# An antibody Fv against a DUF7683 domain

The target is a DUF7683 domain-containing protein from Flavobacteriaceae, possibly just one domain of it. The site combines strands and loops, with aromatic, amide and charged side chains. All structures and binding effects here are predictions, however plausible, and none has been measured.

Target: MKIIRMFDVFCKNSNQLVDEIVIPNLDVEVVKKLIDLKKGDINLYYQYEVKGKLKEHFENIGYNFQTDNFDYFLSCYQDN

Starting Fv: VH: QVQLQESGPGLVAPSQSLSITCTVSGFSLTSSAVNWVRQPPGKGLEWLGMIRIGGGTTYNSALKSRLSISKDNSKSQVFLKMNSLHTDDTARYYCARRYFFSMDYWGQGTTLTVSS VL: DIVLTQSPASLSASVGETVTITCRASGNVGKQLAWYQQKQGKSPQLLVYYTDKLADGVPSRFSGSGSGTQYSLKINSLQPEDFGSYYCQHSFGRRWTFGGGTKLEIK

Computed backbone of the complex, before any changes:
Amino acid sequence: MKIIRMFDVFCKNSNQLVDEIVIPNLDVEVVKKLIDLKKGDINLYYQYEVKGKLKEHFENIGYNFQTDNFDYFLSCYQDN
Amino acid sequence: QVQLQESGPGLVAPSQSLSITCTVSGFSLTSSAVNWVRQPPGKGLEWLGMIRIGGGTTYNSALKSRLSISKDNSKSQVFLKMNSLHTDDTARYYCARRYFFSMDYWGQGTTLTVSS
Amino acid sequence: DIVLTQSPASLSASVGETVTITCRASGNVGKQLAWYQQKQGKSPQLLVYYTDKLADGVPSRFSGSGSGTQYSLKINSLQPEDFGSYYCQHSFGRRWTFGGGTKLEIK
Repeated sequence: MKIIRMFDVFCKNSNQLVDEIVIPNLDVEVVKKLIDLKKGDINLYYQYEVKGKLKEHFENIGYNFQTDNFDYFLSCYQDN
Repeated sequence: QVQLQESGPGLVAPSQSLSITCTVSGFSLTSSAVNWVRQPPGKGLEWLGMIRIGGGTTYNSALKSRLSISKDNSKSQVFLKMNSLHTDDTARYYCARRYFFSMDYWGQGTTLTVSS
Repeated sequence: DIVLTQSPASLSASVGETVTITCRASGNVGKQLAWYQQKQGKSPQLLVYYTDKLADGVPSRFSGSGSGTQYSLKINSLQPEDFGSYYCQHSFGRRWTFGGGTKLEIK
């Protein structure tokens, strides 16, 4: 069992999940400080929109976001 | 036009396994996630799980030990398997296309009866 | 997991009335809440997603609202075709959950 961290990419026109961008080494404790962390989300398992400080953080480490056409959410799932 | 259609065995004995196929058309499983939902007779809706575009899965926590969701992108098919069936698993089973954080297109559902 | 509690469990109303169905979450769901209508013998149909966005083809007499743990579906000027069951659903976190449902009967 493995937790996979990623950006879920939704097309604004269709609301379909059109891409998943794997984040191989997410610094969970840094990210928790950049968001309005949900009560009880100790392991950062909930979804958070990539905007504001969170967006700036990921841009600073080399990710690019085309937010005119897509919505991005920090997400995860458990790989079987 | 977007369509989902479930097919399954109809009647299964307790302790056996269930296999239901969702065949989709009008969209690609490489760019849409699919959910499974069931509804016991006269009862509410229960989410079972989801398969994402890359094949990752998430399951209802109460049922995860008995569930397996898989897909074949080239055949446009999603598969639900459930082991160790109980009479409480009698329900109508739906597949539904993910739409943002919801489900926009649903199949007609297929009925499973678990009876001795 | 976040549990959704719908109220009322059942409701009778006359054509032309306005009704409100509520959905209370055991934790904040970040506006990731949807509403479905299910008519007798039919598959569910999406009405509202992401709290307040109408799905395609849904009449404007339906509206959603809420934030945090409290969400509502409002149906203005009830029509005969509006009776049936209504479910809320959250998608916050890895696991999705439905509310228990509200049966709307036209009086």

Heavy- and light-chain residues carry the prefixes H: and L:, target residues have none, and numbering is sequential along each chain. Initially, CDR-H3 lies against Phe10, Asn15, Gln16 and Phe73, and CDR-H2 against Asp8, Val18 to Glu20, and Tyr77. The light chain reaches Asn15, Lys38, Tyr46, Gln47, Cys76 and Tyr77. Each variant is made from the best design so far and compared with it.

## H:Tyr59 to Phe and H:Arg97 to Ser

H:Tyr59 to Phe with H:Arg97 to Ser gives a large predicted loss. The tyrosine only grazes Asn80, while the CDR-H3 arginine packs against Gln16, a reach serine lacks. The variant cannot be placed reliably on the target, and the two effects are not separable here.

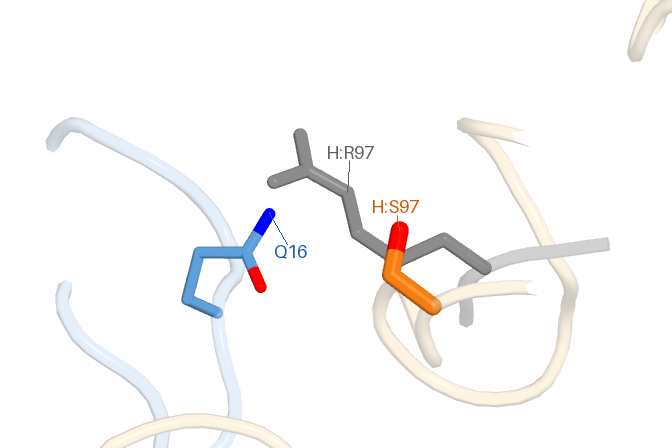
H:Arg97 to Ser beside Gln16, with the old side chain gray, the new one orange and target residues blue. The close-ups each come from a single predicted structure, whose polar contacts are dashed; the text counts only contacts that most of the models share.

## H:Tyr99 to Phe and L:Tyr50 to Gly

Changing H:Tyr99 to Phe and L:Tyr50 to Gly is expected to hurt. Phenylalanine keeps the CDR-H3 packing on Asn15 but, lacking a hydroxyl, loses the hydrogen bond. Glycine gives up a slight CDR-L2 contact with Phe73. Either could matter, and a new salt bridge from H:Arg98 to Asp8 does not compensate.

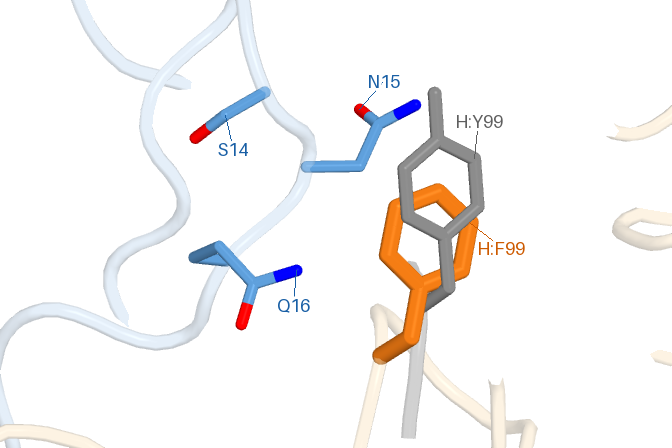
H:Tyr99 to Phe with Ser14, Asn15 and Gln16.

## H:Tyr99 to Asn

With H:Tyr99 to Asn alone, predicted affinity falls sharply. Asparagine still packs on Asn15 but makes no hydrogen bond to it. Polarity is apparently not enough without suitable reach and geometry.

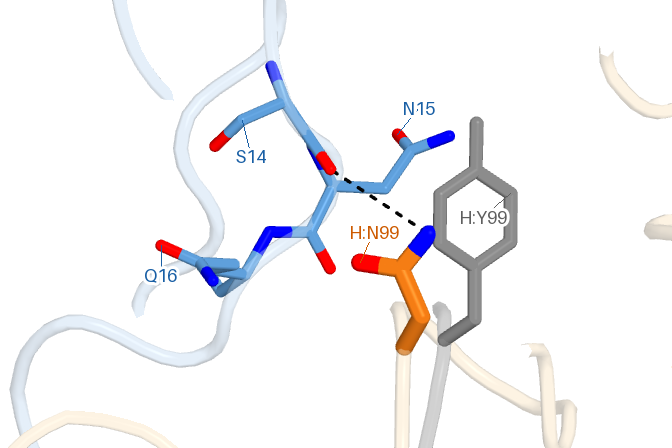
H:Tyr99 to Asn near Ser14, Asn15 and Gln16.

## H:Gly54 to Lys

H:Gly54 to Lys makes a better predicted binder. The CDR-H2 glycine hardly meets Glu20, whereas lysine forms a salt bridge with Asp19 and hydrogen-bonds to the Glu20 backbone. A long, positive side chain seems well matched to this acidic stretch of strand. The substitution is carried forward.

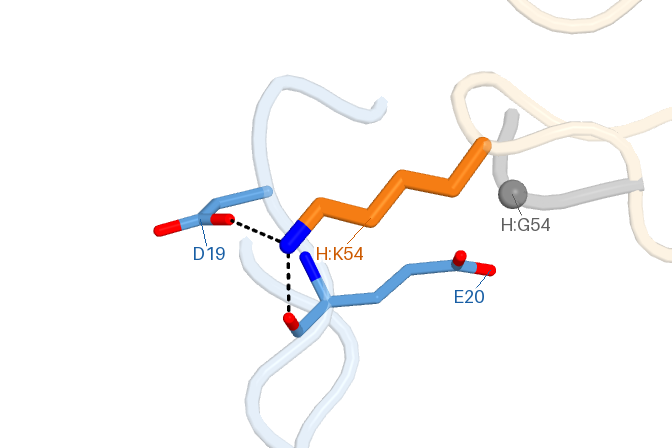
H:Gly54 to Lys beside Asp19 and Glu20.

## H:Arg52 to Glu and L:Gln32 to Arg

The variant with H:Arg52 to Glu and L:Gln32 to Arg scores far below the best design so far. H:Arg52 pairs with Glu20 and packs on Leu17 and Tyr77, and L:Gln32 hydrogen-bonds to Gln47. No convincing complex emerges after the change. Repulsion is plausible at both places, with glutamate facing Glu20 and arginine near Lys38.

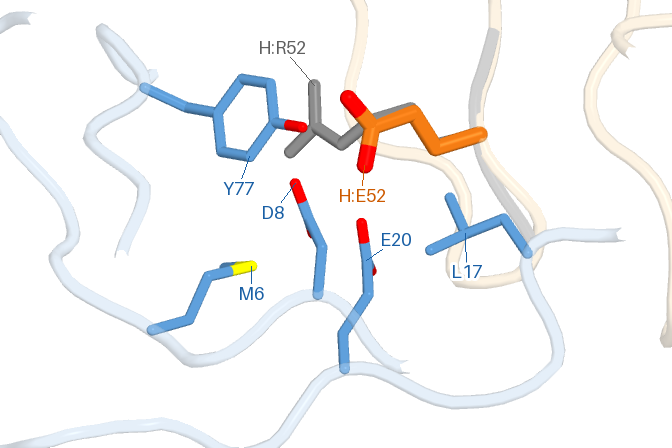
H:Arg52 to Glu, laid onto the earlier design's pose, with Met6, Asp8, Leu17, Glu20 and Tyr77.

## H:Ser31 to Gly and H:Phe101 to Ile

Combining H:Ser31 to Gly with H:Phe101 to Ile yields a much poorer predicted binder. Position 31 in CDR-H1 is marginal to the interface either way. The CDR-H3 phenylalanine, however, packs on Phe10 and Phe73, while isoleucine only brushes Phe10. Lost aromatic packing is the likelier cause, though it is not isolated, and the bond from L:Gln32 to Gln47 also disappears.

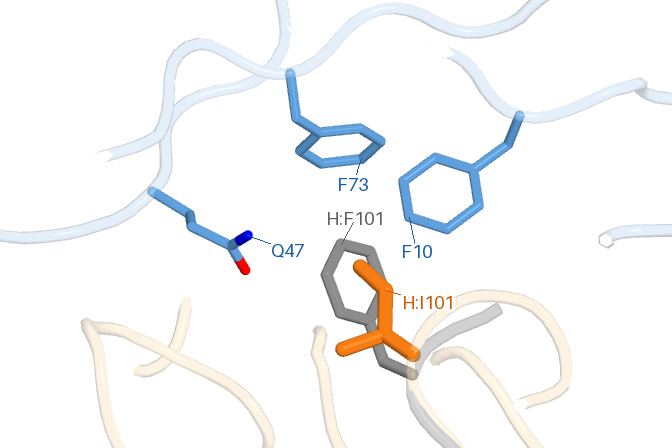
H:Phe101 to Ile with Phe10, Gln47 and Phe73.

## H:Ile53 to Val and L:Ser91 to Asp

Together, H:Ile53 to Val and L:Ser91 to Asp bring a predicted gain. Valine keeps the CDR-H2 packing along Val18, Asp19 and Glu20 but drops Leu17. In CDR-L3, aspartate skims Gln47 just as serine does. These contacts do not explain the gain. Both substitutions are kept.

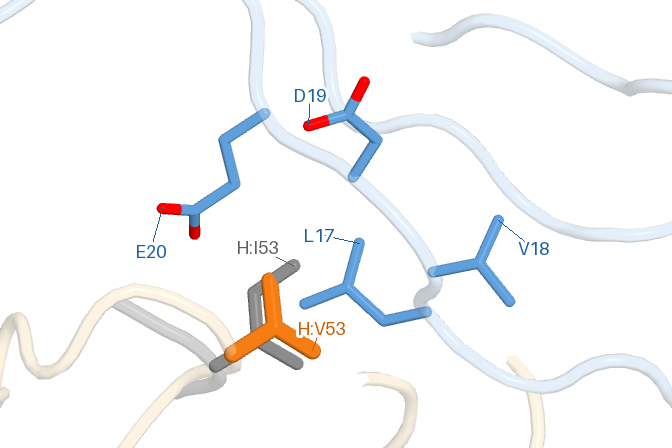
H:Ile53 to Val along Leu17, Val18, Asp19 and Glu20.

## H:Phe100 to Ile and L:Tyr50 to Arg

Predicted affinity falls with H:Phe100 to Ile and L:Tyr50 to Arg. Isoleucine retains the packing on Phe10, Asn15 and Phe73 and the backbone hydrogen bond with Asn15. Arginine, like tyrosine, only grazes Glu49 and Phe73, forming no salt bridge. Neighboring H:Phe101 loses Phe10, so the aromatic cluster may fit less well.

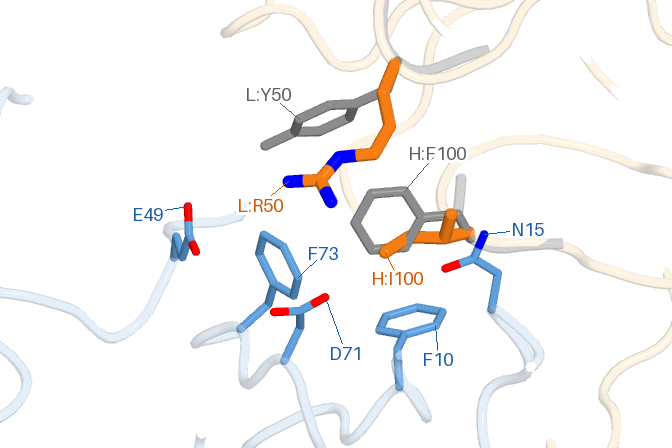
H:Phe100 to Ile and L:Tyr50 to Arg with Phe10, Asn15, Glu49, Asp71 and Phe73.

## H:Phe101 to Gly

H:Phe101 to Gly is expected to hurt badly. It removes the ring that packs on Phe10, Gln47 and Phe73, leaving no dependable binding pose. Glycine may also loosen the loop, but alongside the isoleucine variant this suggests that the ring anchors the interface.

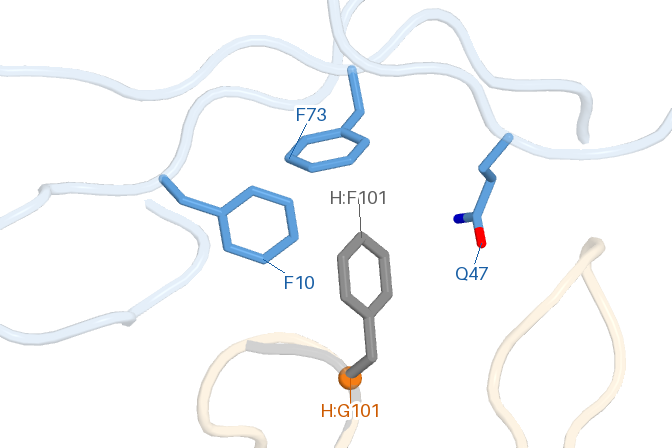
H:Phe101 to Gly, laid onto the earlier design's pose, with Phe10, Gln47 and Phe73.

## L:Asp91 to Pro

L:Asp91 to Pro produces a poorer predicted binder. Both residues make only glancing contact with Gln47, and the heavy chain even gains salt bridges to Asp8 and Asp79, so the contacts offer little explanation. Proline may constrain CDR-L3 unfavorably.

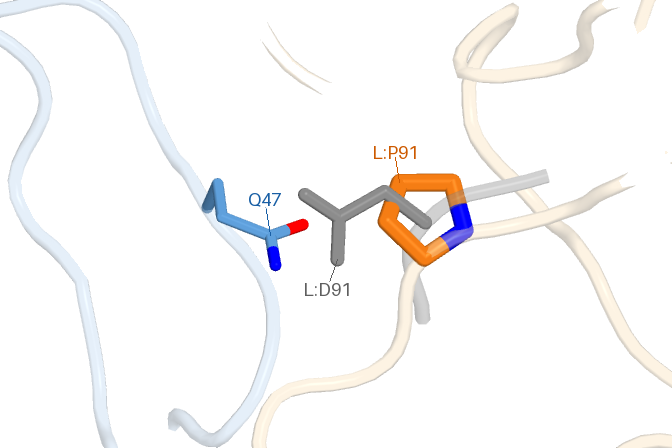
L:Asp91 to Pro beside Gln47.

## H:Ser32 to Tyr and L:Gly30 to Tyr

H:Ser32 to Tyr with L:Gly30 to Tyr causes a steep predicted loss. The CDR-H1 serine hydrogen-bonds to Gln16, and the CDR-L1 glycine lies at the edge of Lys38. With tyrosines there, the pose becomes uncertain. Either ring could crowd a place previously filled by a very small residue.

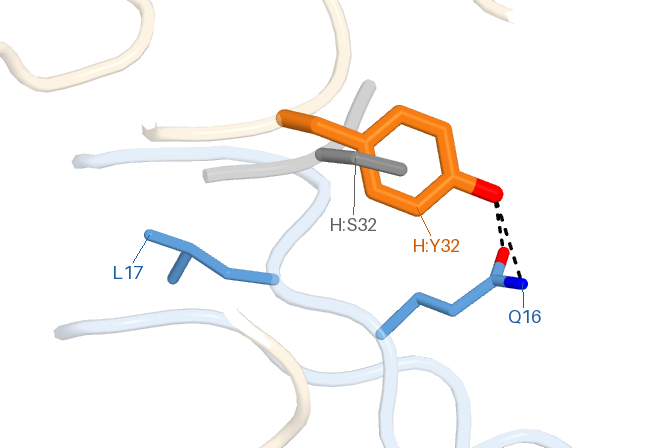
H:Ser32 to Tyr near Gln16 and Leu17.

## H:Tyr99 to Ser

H:Tyr99 to Ser scores below the best design so far. Serine hydrogen-bonds to the Asn15 backbone and to Gln16, but no longer packs on Asn15, and H:Arg98 loses its backbone bond to Gln16. The new bonds seem only a partial replacement for what tyrosine supplies.

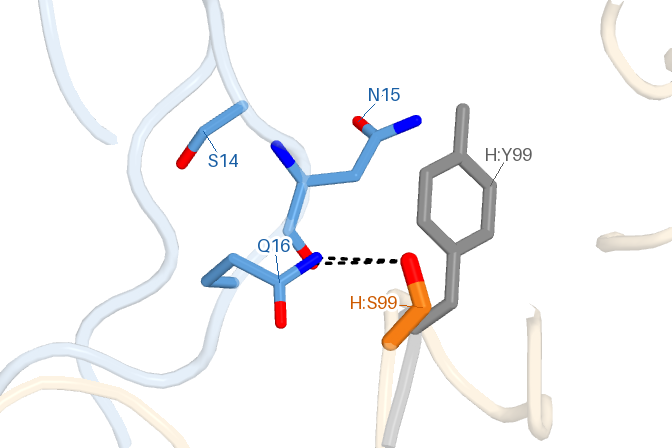
H:Tyr99 to Ser with Ser14, Asn15 and Gln16.

## H:Val53 to Lys and H:Phe100 to Leu

Predicted affinity drops a long way with H:Val53 to Lys and H:Phe100 to Leu. Lysine trades valine's packing along the strand for a hydrogen bond to the Val18 backbone, without pairing with the nearby acids. Leucine keeps Phe10 and Asn15 but loses Phe73. Both give up packing, so either may be responsible.

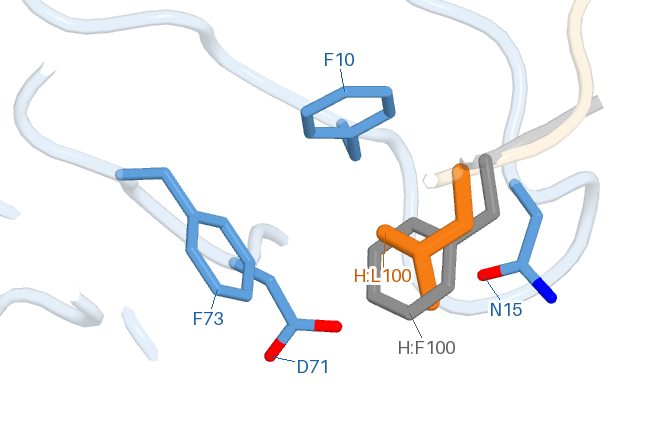
H:Phe100 to Leu with Phe10, Asn15, Asp71 and Phe73.

## H:Arg97 to Val

On its own, H:Arg97 to Val is a large predicted loss. Arginine packs on Gln16, and with valine no trustworthy pose remains, as in the variant carrying serine here. That is a big effect for a modest contact, so arginine may also support the shape of CDR-H3.

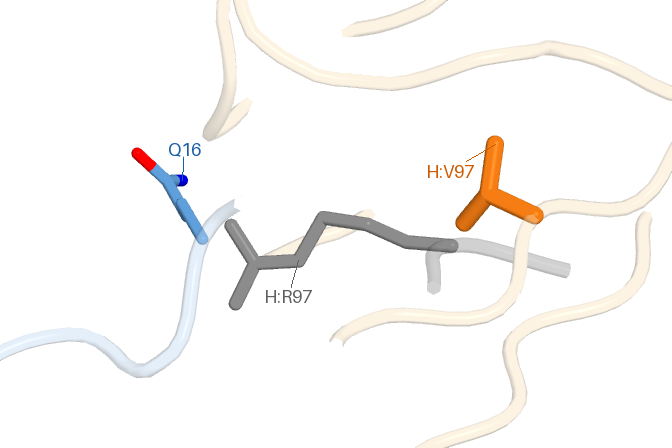
H:Arg97 to Val beside Gln16.

## H:Tyr99 to Leu

H:Tyr99 to Leu makes a far poorer predicted binder. Leucine packs on Asn15 but cannot hydrogen-bond through its side chain, and the backbone bond from H:Arg98 to Gln16 is lost. Taken together, the replacements here suggest that tyrosine suits Asn15 by supplying both a ring and a well-placed hydroxyl.

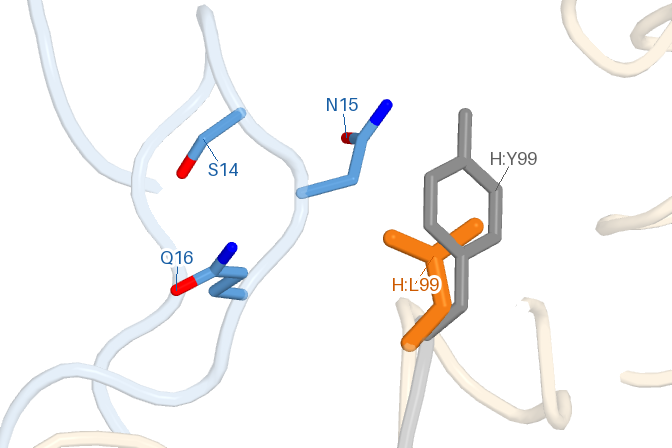
H:Tyr99 to Leu near Ser14, Asn15 and Gln16.

## L:Gln32 to Glu and L:Arg94 to Asn

L:Gln32 to Glu with L:Arg94 to Asn is expected to help. In CDR-L1, hydrogen bonds to Lys38 and Gln47 give way to a salt bridge with Lys38 and packing on Gln47. In CDR-L3, asparagine keeps the hydrogen bond to Ser75 and trades packing on Cys76 and Tyr77 for a bond to the Cys76 backbone. H:Arg52 also regains its salt bridge to Asp8. Better charge matching may contribute, but neither substitution is tested alone. Both are kept.

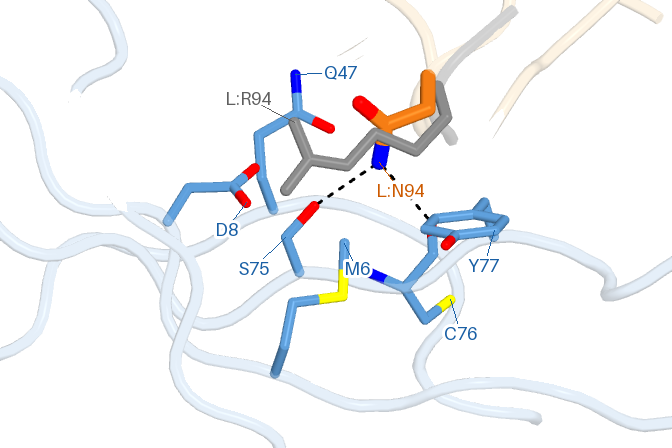
L:Arg94 to Asn with Met6, Asp8, Gln47, Ser75, Cys76 and Tyr77.

## The resulting design

That variant is the best overall, a far better predicted binder than the start, with a confidently modelled interface. It carries H:Ile53 to Val, H:Gly54 to Lys, L:Gln32 to Glu, L:Ser91 to Asp and L:Arg94 to Asn.

Final Fv: VH: QVQLQESGPGLVAPSQSLSITCTVSGFSLTSSAVNWVRQPPGKGLEWLGMIRVKGGTTYNSALKSRLSISKDNSKSQVFLKMNSLHTDDTARYYCARRYFFSMDYWGQGTTLTVSS VL: DIVLTQSPASLSASVGETVTITCRASGNVGKELAWYQQKQGKSPQLLVYYTDKLADGVPSRFSGSGSGTQYSLKINSLQPEDFGSYYCQHDFGNRWTFGGGTKLEIK

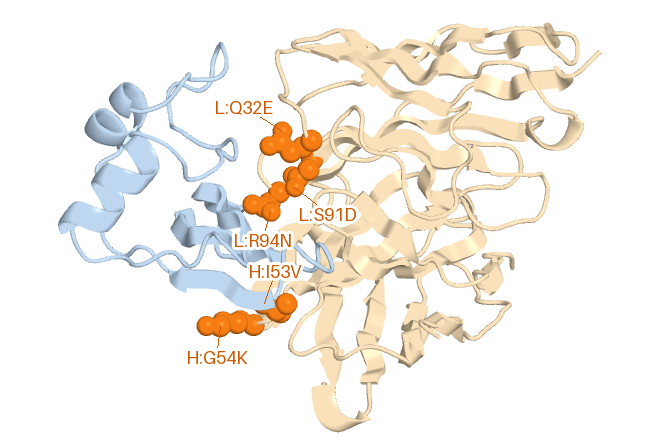
The whole final complex, with the target pale blue, the binder pale orange and side chains that differ from the start as orange spheres.

## What this target wants

The predictions favor an intact CDR-H3: H:Arg97 against Gln16, H:Tyr99 packing on and hydrogen-bonding to Asn15, and aromatic rings at H:100 and H:101 against Phe10 and Phe73. The evidence is firmest at H:97, H:99 and H:101, where single substitutions were tried.

Around that core, they favor complementary charge. H:Lys54 facing Asp19 is the one isolated gain, while H:Arg52 pairs with Asp8 and Glu20, and L:Glu32 with Lys38. The preferred design also has a compact hydrophobic residue at H:53, a small hydrogen-bonding one at H:32, aspartate at L:91 and a short amide at L:94 near Ser75 and Cys76.

They disfavor shrinking the CDR-H3 side chains or placing proline at L:91. From paired substitutions, they also caution against like charges facing each other, lysine at H:53, and bulky rings at H:32 or L:30.